The target was a metal-binding protein from Parvibacter caecicola: MELSADLPAQDVDHASFFSNSECPYFPCHEGVESAQFNCLFCYCPLYALGPQCPGSYRYLDNGVKDCSDCLLPHQGEGFAAVVREHWPQVSLLASSAR

The starting design was an 83-residue minibinder: SRQVIRRFWSLAREFNAILHAGLKGRHPAQLSPAERERLRRRLMRLARKYGISVKEDVSVEQVMLVIQDDIGKLFLEIEALNQ

Folding the sequences together gives this model.
């Protein structure tokens, strides 16, 4: 297994942070320093919670949930926070597709 | 414990690489039907590689959620080992 060259050394063994500065869309959200931008949730699983999502979202006129201004999963500790706080809900939703 | 950490990173890295290539900065709802099916098939192959159980007739969002559930559970296992 090869870890990303962009990972801070102190976070490699704790499984909480991954930054892909070579991504052509990096950073895909603005408002977090590049070195602290967490890419572990490239797609946020809380999207599946719809309006119960604790992040920053709005519904567009066509019904699409727009999270383009949300930084919740992308802050340095964002991955860990999402998993620690919301995994029973996420896991329940996932179970219907297993 | 080192095996759990390696499995976490291997799965997370491959998953993110597939999403990066398939989403190209977009939300899955913005993908064409052909793009959605291509991404769904790649994710189903990843799930099979890691022994992750996923129903065959699921949406791309559903298979993403199942794989993410496995990733998050691995993280929680790692945290429990570090307690």
């Amino acid at each position: 297994m090869e870890l990303s060259a962009d990972l801070p050394a102190q976070d490699v063994d704790h499984a909480s942070f991954f930054s892909n500065s070579e991504c052509p869309y990096f950073p895909c959200h603005e408002g977090v320093e590049s070195a602290q931008f967490n890419c572990l949730f490239c797609y946020c699983p809380l999207y599946a919670l719809g309006p119960q999502c604790p992040g920053s979202y709005r519904y567009l006129d066509n019904g699409v949930k727009d999270c383009s201004d949300c930084l919740l999963p992308h802050q340095g500790e964002g991955f860990a926070a999402v998993v620690r706080e919301h995994w029973p809900q996420v896991s329940l939703l996932a179970s219907s597709a297993r | 414990s080192r095996q759990v950490i390696r499995r976490f990173w291997s799965l997370a890295r491959e998953f993110n690489a597939i999403l990066h290539a398939g989403l190209k900065g977009r939300h899955p709802a913005q993908l064409s039907p052909a793009e959605r099916e291509r991404l769904r098939r790649r994710l189903m192959r990843l799930a099979r590689k890691y022994g992750i159980s996923v129903k065959e007739d699921v949406s791309v969002e559903q298979v993403m959620l199942v794989i993410q559930d496995d990733i998050g559970k691995l993280f929680l296992e790692i945290e429990a080992l570090n307690q």

No experimental data stand behind these structures or binding outcomes; all are predictions.

The first mutant, binder Gln68→Asn with Phe75→Tyr, was predicted to bind about as well as its parent, the starting design. In helix 3, Asn68 kept the hydrogen bond to the target's Tyr43 backbone. Tyr75 preserved the ring's packing and added a hydrogen bond to target Arg84, perhaps merely replacing one to water. Neither substitution was kept.

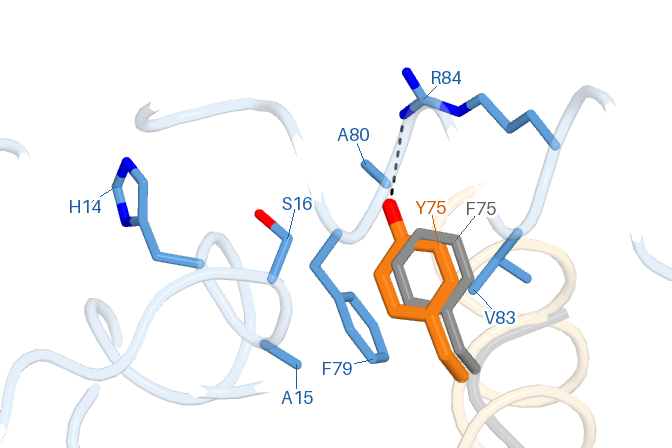
Phe75→Tyr near target Ala15, Phe79, Val83 and Arg84, with the old side chain gray, the new one orange and target residues blue. Throughout, dashed lines are the polar contacts of just the one model drawn; the text goes by what most predictions agree on, which may be fewer bonds.

Trp9→Leu, in helix 1, basically left predicted binding where it was. The indole had lain against target Leu3, Ala15, Phe18 and Leu40, whereas leucine reached only Ala15. Tryptophan stayed, though its broad contact apparently contributed little.

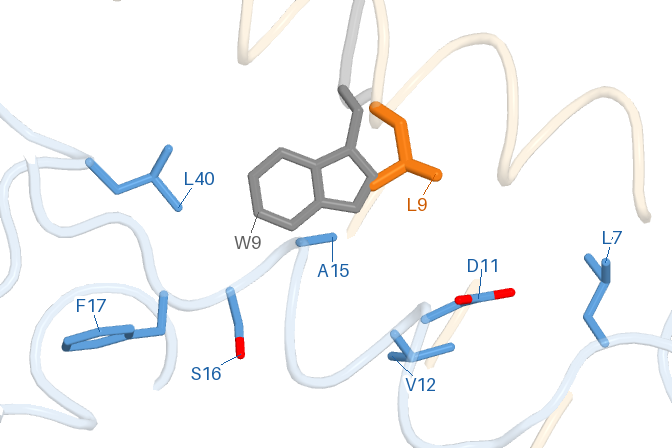
Trp9→Leu beside target Ala15, Phe17 and Leu40.

Computed binding with Phe8→Tyr and Pro28→Ile held level. Tyr8 still sat against target Ala15 and Phe79 and gained a hydrogen bond to the Ala15 backbone, while Ile28 took over the loop proline's contact with target Tyr43. Both seemed adequate stand-ins, and the parent was unchanged.

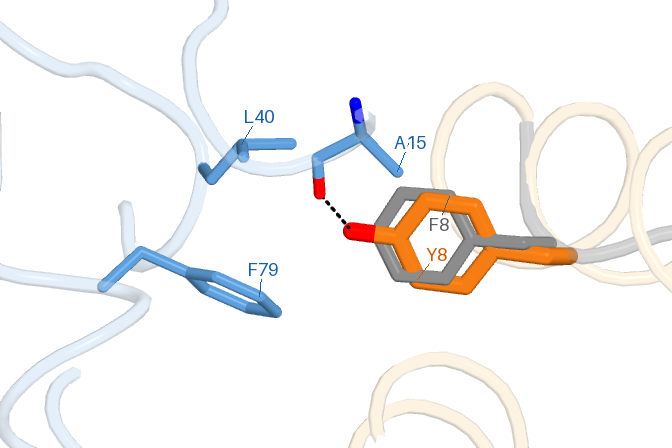
Phe8→Tyr with target Ala15, Leu40 and Phe79.

Per the model, Lys55→Asp with Asp69→Lys probably impaired recognition of the target. Loop residue Lys55 had hydrogen-bonded to the backbone of target Ser96 and Ala97, but aspartate made no lasting contact. In helix 3, Lys69 gave up the aspartate's hydrogen bonds to target Trp87 and Ser91 and its salt bridge to Arg98. Either charge reversal could have loosened the hold on the target's C-terminal end, and both were discarded.

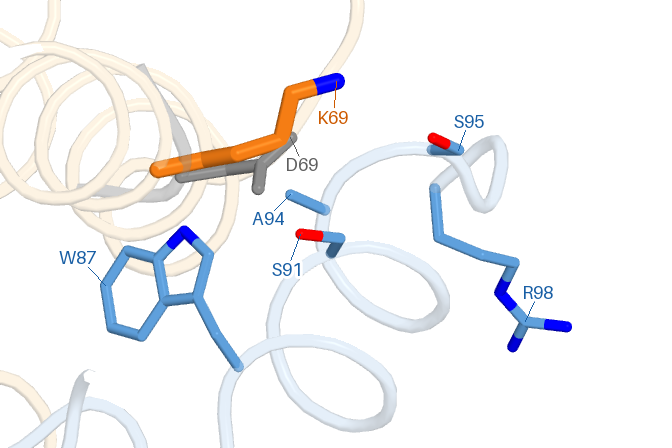
Asp69→Lys among target Trp87, Ser91, Ala94 and Arg98.

With the parent as the baseline, Leu76→Ile kept predicted affinity about the same. Both isomers rested on target Val83 and Trp87, suggesting that branching mattered little at this helix 3 position. Leucine remained.

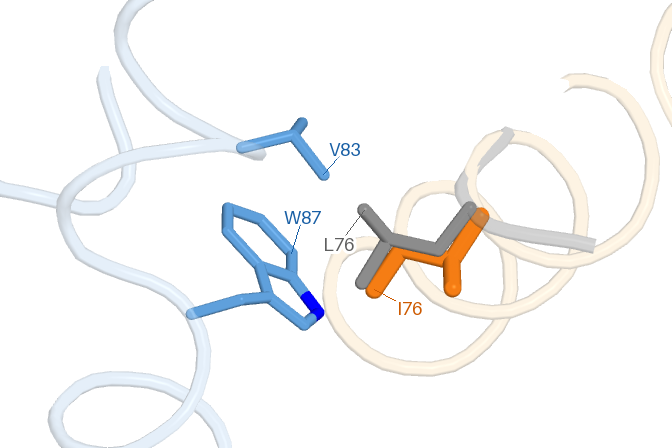
Leu76→Ile next to target Val83 and Trp87.

The Lys24→Gly mutant was expected to bind as tightly as the parent. The loop lysine had leaned on target Tyr25, and glycine made a backbone hydrogen bond to that residue instead. It looked like an even trade and was not taken forward.

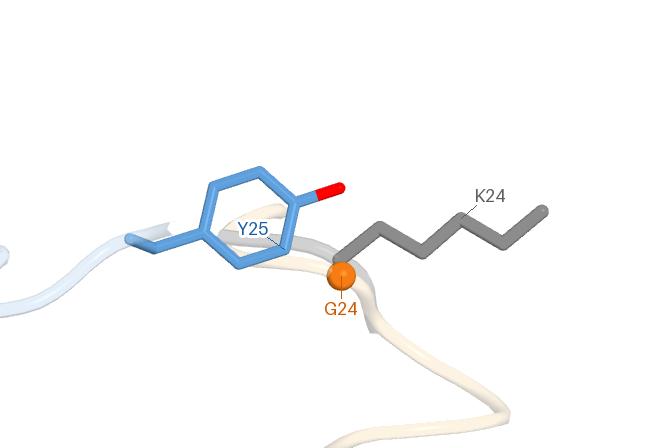
Lys24→Gly beside target Tyr25.

Arg13→Lys with Leu65→Thr made essentially no difference to modelled binding. In helix 1, Arg13 had only grazed target Glu2, while lysine settled on target Phe18. In helix 3, the smaller threonine kept target Leu93 and Ala94 but lost Pro45 and Ala48. A gain may have offset a loss, or neither mattered much; the pair was dropped.

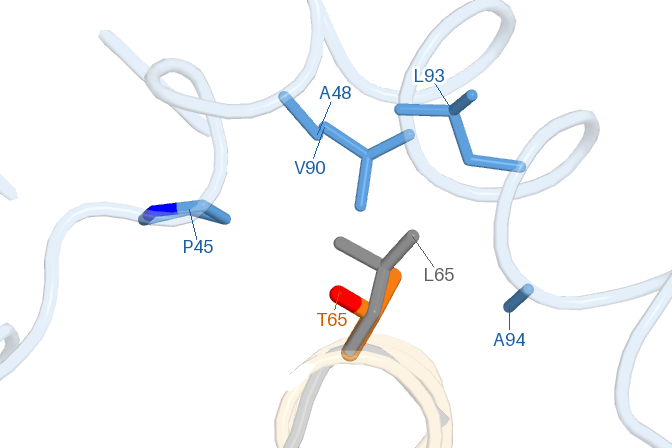
Leu65→Thr among target Pro45, Ala48, Leu93 and Ala94.

Predicted binding with His20→Ser improved greatly, and this mutant became the parent. The helix 1 histidine had pressed against target Cys23, Pro24 and Tyr25, which serine only brushed. Nearby, binder Asn16 exchanged its hydrogen bond to the target's Leu40 backbone for one to target Asn20, and binder Arg13 and Asn16 both came against target Phe18. My reading is that the imidazole had crowded this target loop, and a small side chain let the helix seat better.

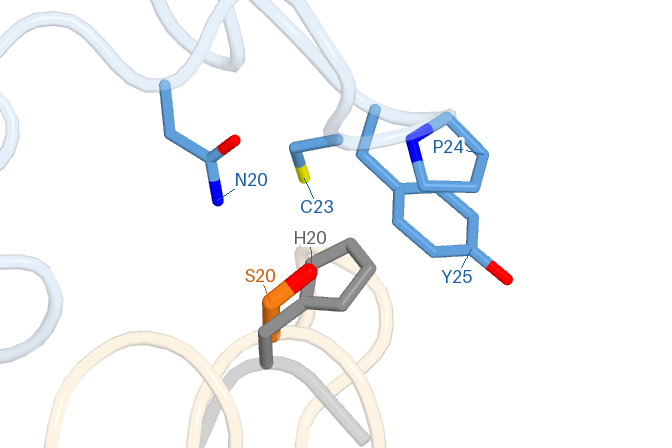
His20→Ser facing target Asn20, Cys23, Pro24 and Tyr25.

According to the model, Gly72→Ala with Leu76→Ser probably left recognition intact. The new methyl group at 72 reached target Val83 and Trp87, while serine, a helical turn away, largely withdrew from them. One position may have covered the hydrophobic patch for the other. Neither change was retained.

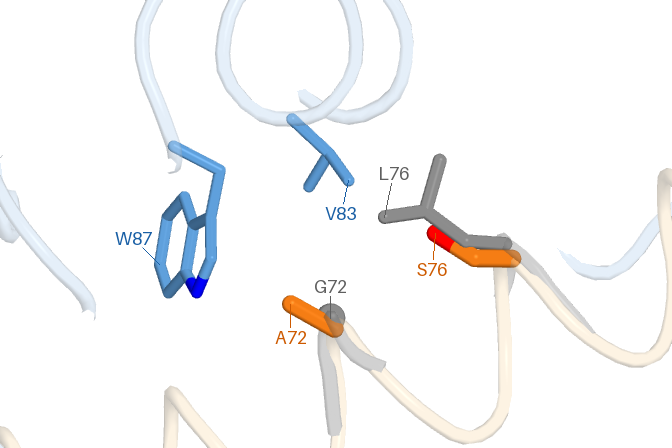
Gly72→Ala and Leu76→Ser opposite target Val83 and Trp87.

Relative to the parent, Gln30→Arg with Gln68→Asp raised predicted affinity, and both joined Ser20 in the new parent. Loop residue Gln30 had made no stable contact, and arginine just reached target Leu60 and Asp66. Asp68 stayed against target Phe41 and Pro45 but lost the hydrogen bond to the Tyr43 backbone, while binder Glu61 gained contact with that tyrosine and binder His27 lost it. Charge attraction to target Asp66 or the repacking around Tyr43 might have helped, but neither substitution was tested alone.

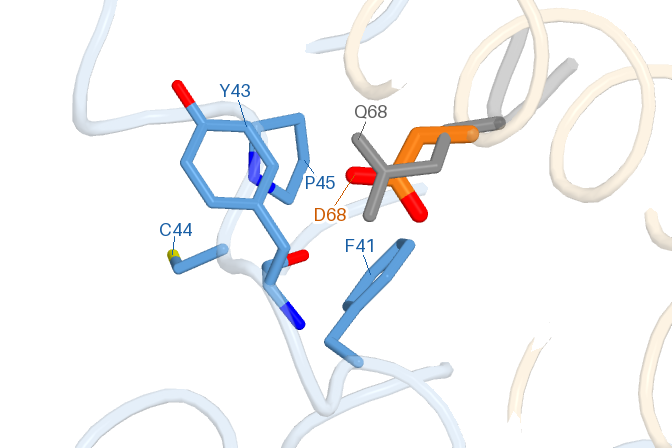
Gln68→Asp near target Phe41, Tyr43 and Pro45.

The His27→Lys mutant was predicted to bind less tightly than this parent and was set aside. The loop histidine had rested against target Tyr47, whereas lysine only skimmed target Cys67, and binder Glu61 came off target Tyr43. A flexible, charged chain was presumably a poor replacement for a flat ring against tyrosine.

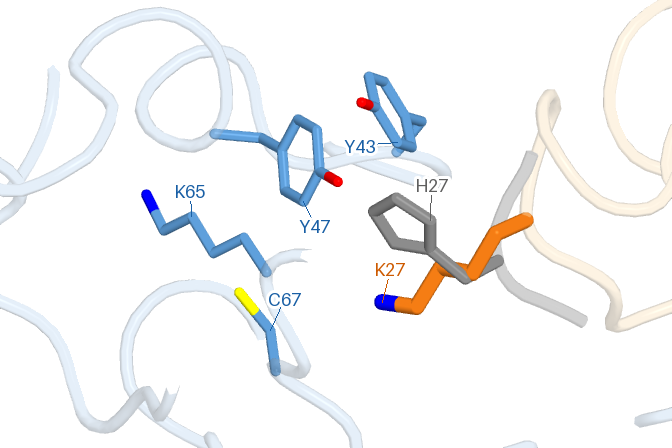
His27→Lys with target Tyr43, Tyr47 and Cys67.

Basically, Trp9→Lys pushed computed binding neither up nor down. Tryptophan in this parent touched target His14, Ala15 and Phe18, and lysine found no steady partner. Like the earlier leucine, it suggested that the indole's contacts were dispensable, and it too was not kept.

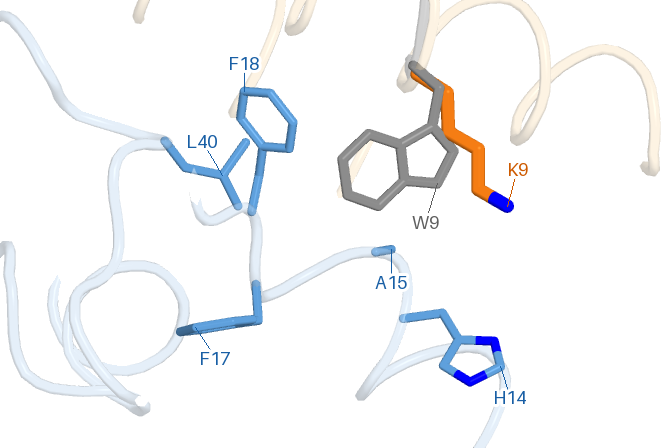
Trp9→Lys near target His14, Ala15 and Phe18.

Modelled binding with Ala29→Met and Leu65→Ile worsened, so the parent stood. Methionine kept the loop's contact with target Val64, while Ile65 left target Pro45 and Ala48 for Val90, and binder Glu61 lost target Tyr43. The β-branched side chain may have fitted poorly, but threonine had shed the same Pro45 and Ala48 contacts in an earlier pair without net cost, so those contacts alone did not explain it.

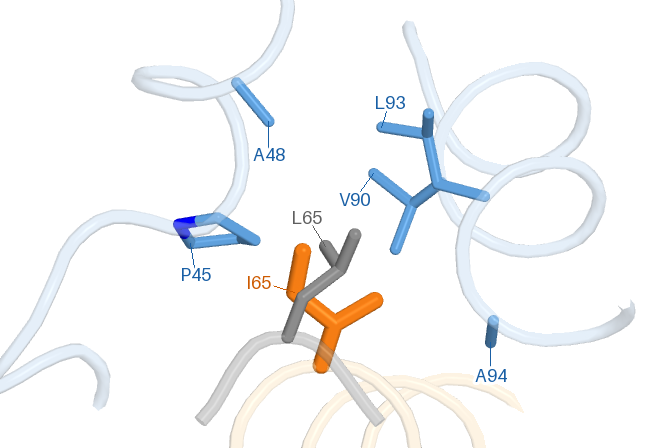
Leu65→Ile among target Pro45, Ala48, Val90 and Leu93.

Per the model, Phe8→Tyr with Trp9→Phe probably preserved recognition. Tyr8 again hydrogen-bonded to the target's Ala15 backbone, and the smaller ring at 9 kept target His14 and Ala15 while losing Phe18. This end of helix 1 again seemed tolerant, and the parent carried on.

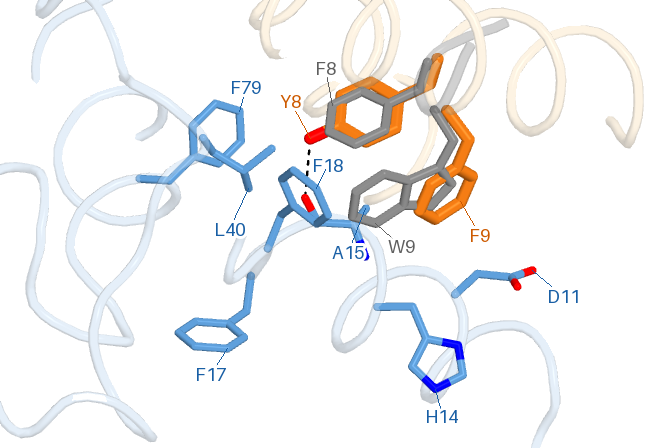
Phe8→Tyr and Trp9→Phe beside target His14, Ala15, Phe18 and Phe79.

Against the parent, Ser53→Glu with Leu65→Ile lowered predicted affinity and was rejected. Loop position 53 made only glancing contact with target Arg98 before and after. Ile65 repeated its shift from target Pro45 and Ala48 toward Val90, and binder Glu61 again lost target Tyr43. The recurrence cast suspicion on isoleucine, although it was never tried alone.

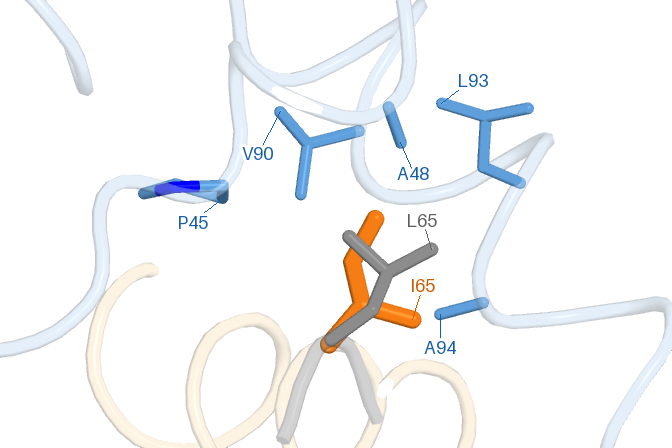
Leu65→Ile with target Pro45, Ala48, Val90, Leu93 and Ala94.

The mutant combining Ser20→Phe and Lys73→Arg was expected to bind far less tightly than the parent, and was discarded. Phenylalanine contacted target Phe18, Asn20, Cys23 and Cys42, but binder Asn16 lost its hydrogen bonds to target Asn20 and the Cys39 backbone. In helix 3, Arg73 simply kept a positive charge near target Arg98. Bulk at binder position 20 was the likelier cause, consistent with the gain on removing histidine.

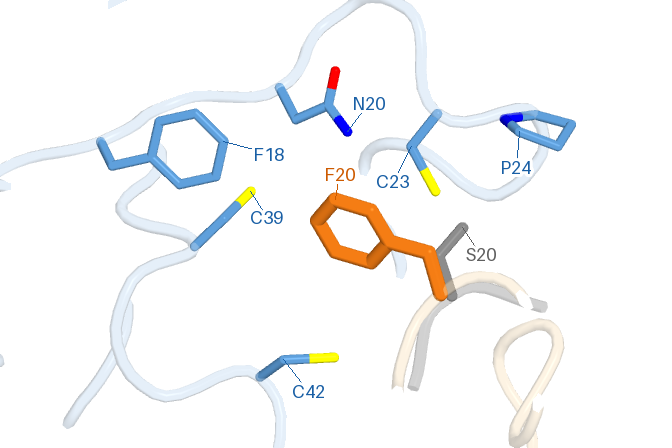
Ser20→Phe facing target Phe18, Asn20, Cys23, Cys39 and Cys42.

Ala29→Glu with Val66→Ala pushed predicted binding sharply downward, and neither was kept. Glu29 still touched target Val64. In helix 3, Ala66 retained the backbone hydrogen bond to target Arg98 but lost valine's packing against Ala94, Ala97 and Arg98. That lost nonpolar contact was a plausible cause, as was placing a carboxylate against the target's valine; the pair could not separate them.

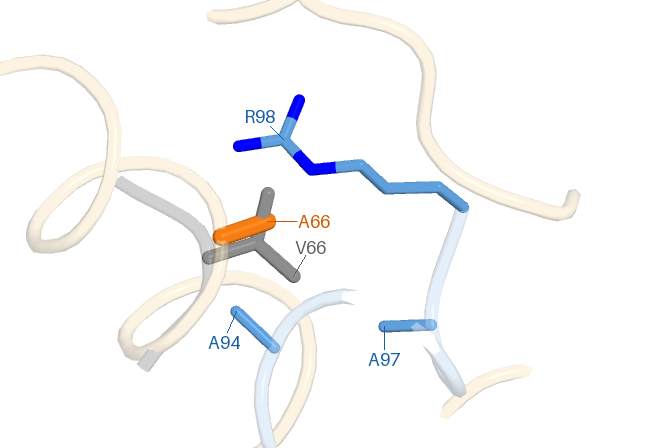
Val66→Ala beside target Ala94, Ala97 and Arg98.

The best design carried His20→Ser, Gln30→Arg and Gln68→Asp, had a confidently modelled interface, and was predicted to bind far better than the start: SRQVIRRFWSLAREFNAILSAGLKGRHPARLSPAERERLRRRLMRLARKYGISVKEDVSVEQVMLVIDDDIGKLFLEIEALNQ

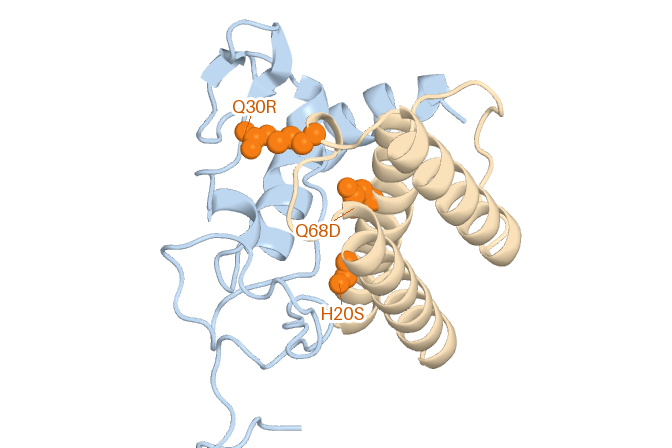
The final complex, with the target pale blue, the binder pale orange, and the substituted Ser20, Arg30 and Asp68 side chains as orange spheres.

Above all, the predictions favored a small side chain at binder position 20, where serine far outdid histidine and apparently phenylalanine, probably by letting binder Asn16 hydrogen-bond to the target's loops. They also favored Arg30 and Asp68 as a pair, and histidine over lysine at 27, against target Tyr47. Contact between binder Glu61 and target Tyr43 vanished in every mutant that fell below the final design, though it may have been a marker of good seating rather than a cause.

Helix 3 carried much of the modelled interface. There the favored binder had nonpolar Leu65 and Val66 against the target's C-terminal helix, an aromatic ring at 75 on target Phe79 and Val83, and acidic Asp69 engaging target Trp87, Ser91 and Arg98, with binder Lys55 holding the neighboring backbone. Reversing the charges at 55 and 69, placing isoleucine at 65, and shrinking 66 while making 29 acidic all looked best avoided, although that evidence came from paired substitutions. Binder positions 8, 9, 24 and 76 tolerated the replacements tried, and extra hydrogen bonds from tyrosine at 8 or 75 came with no predicted gain.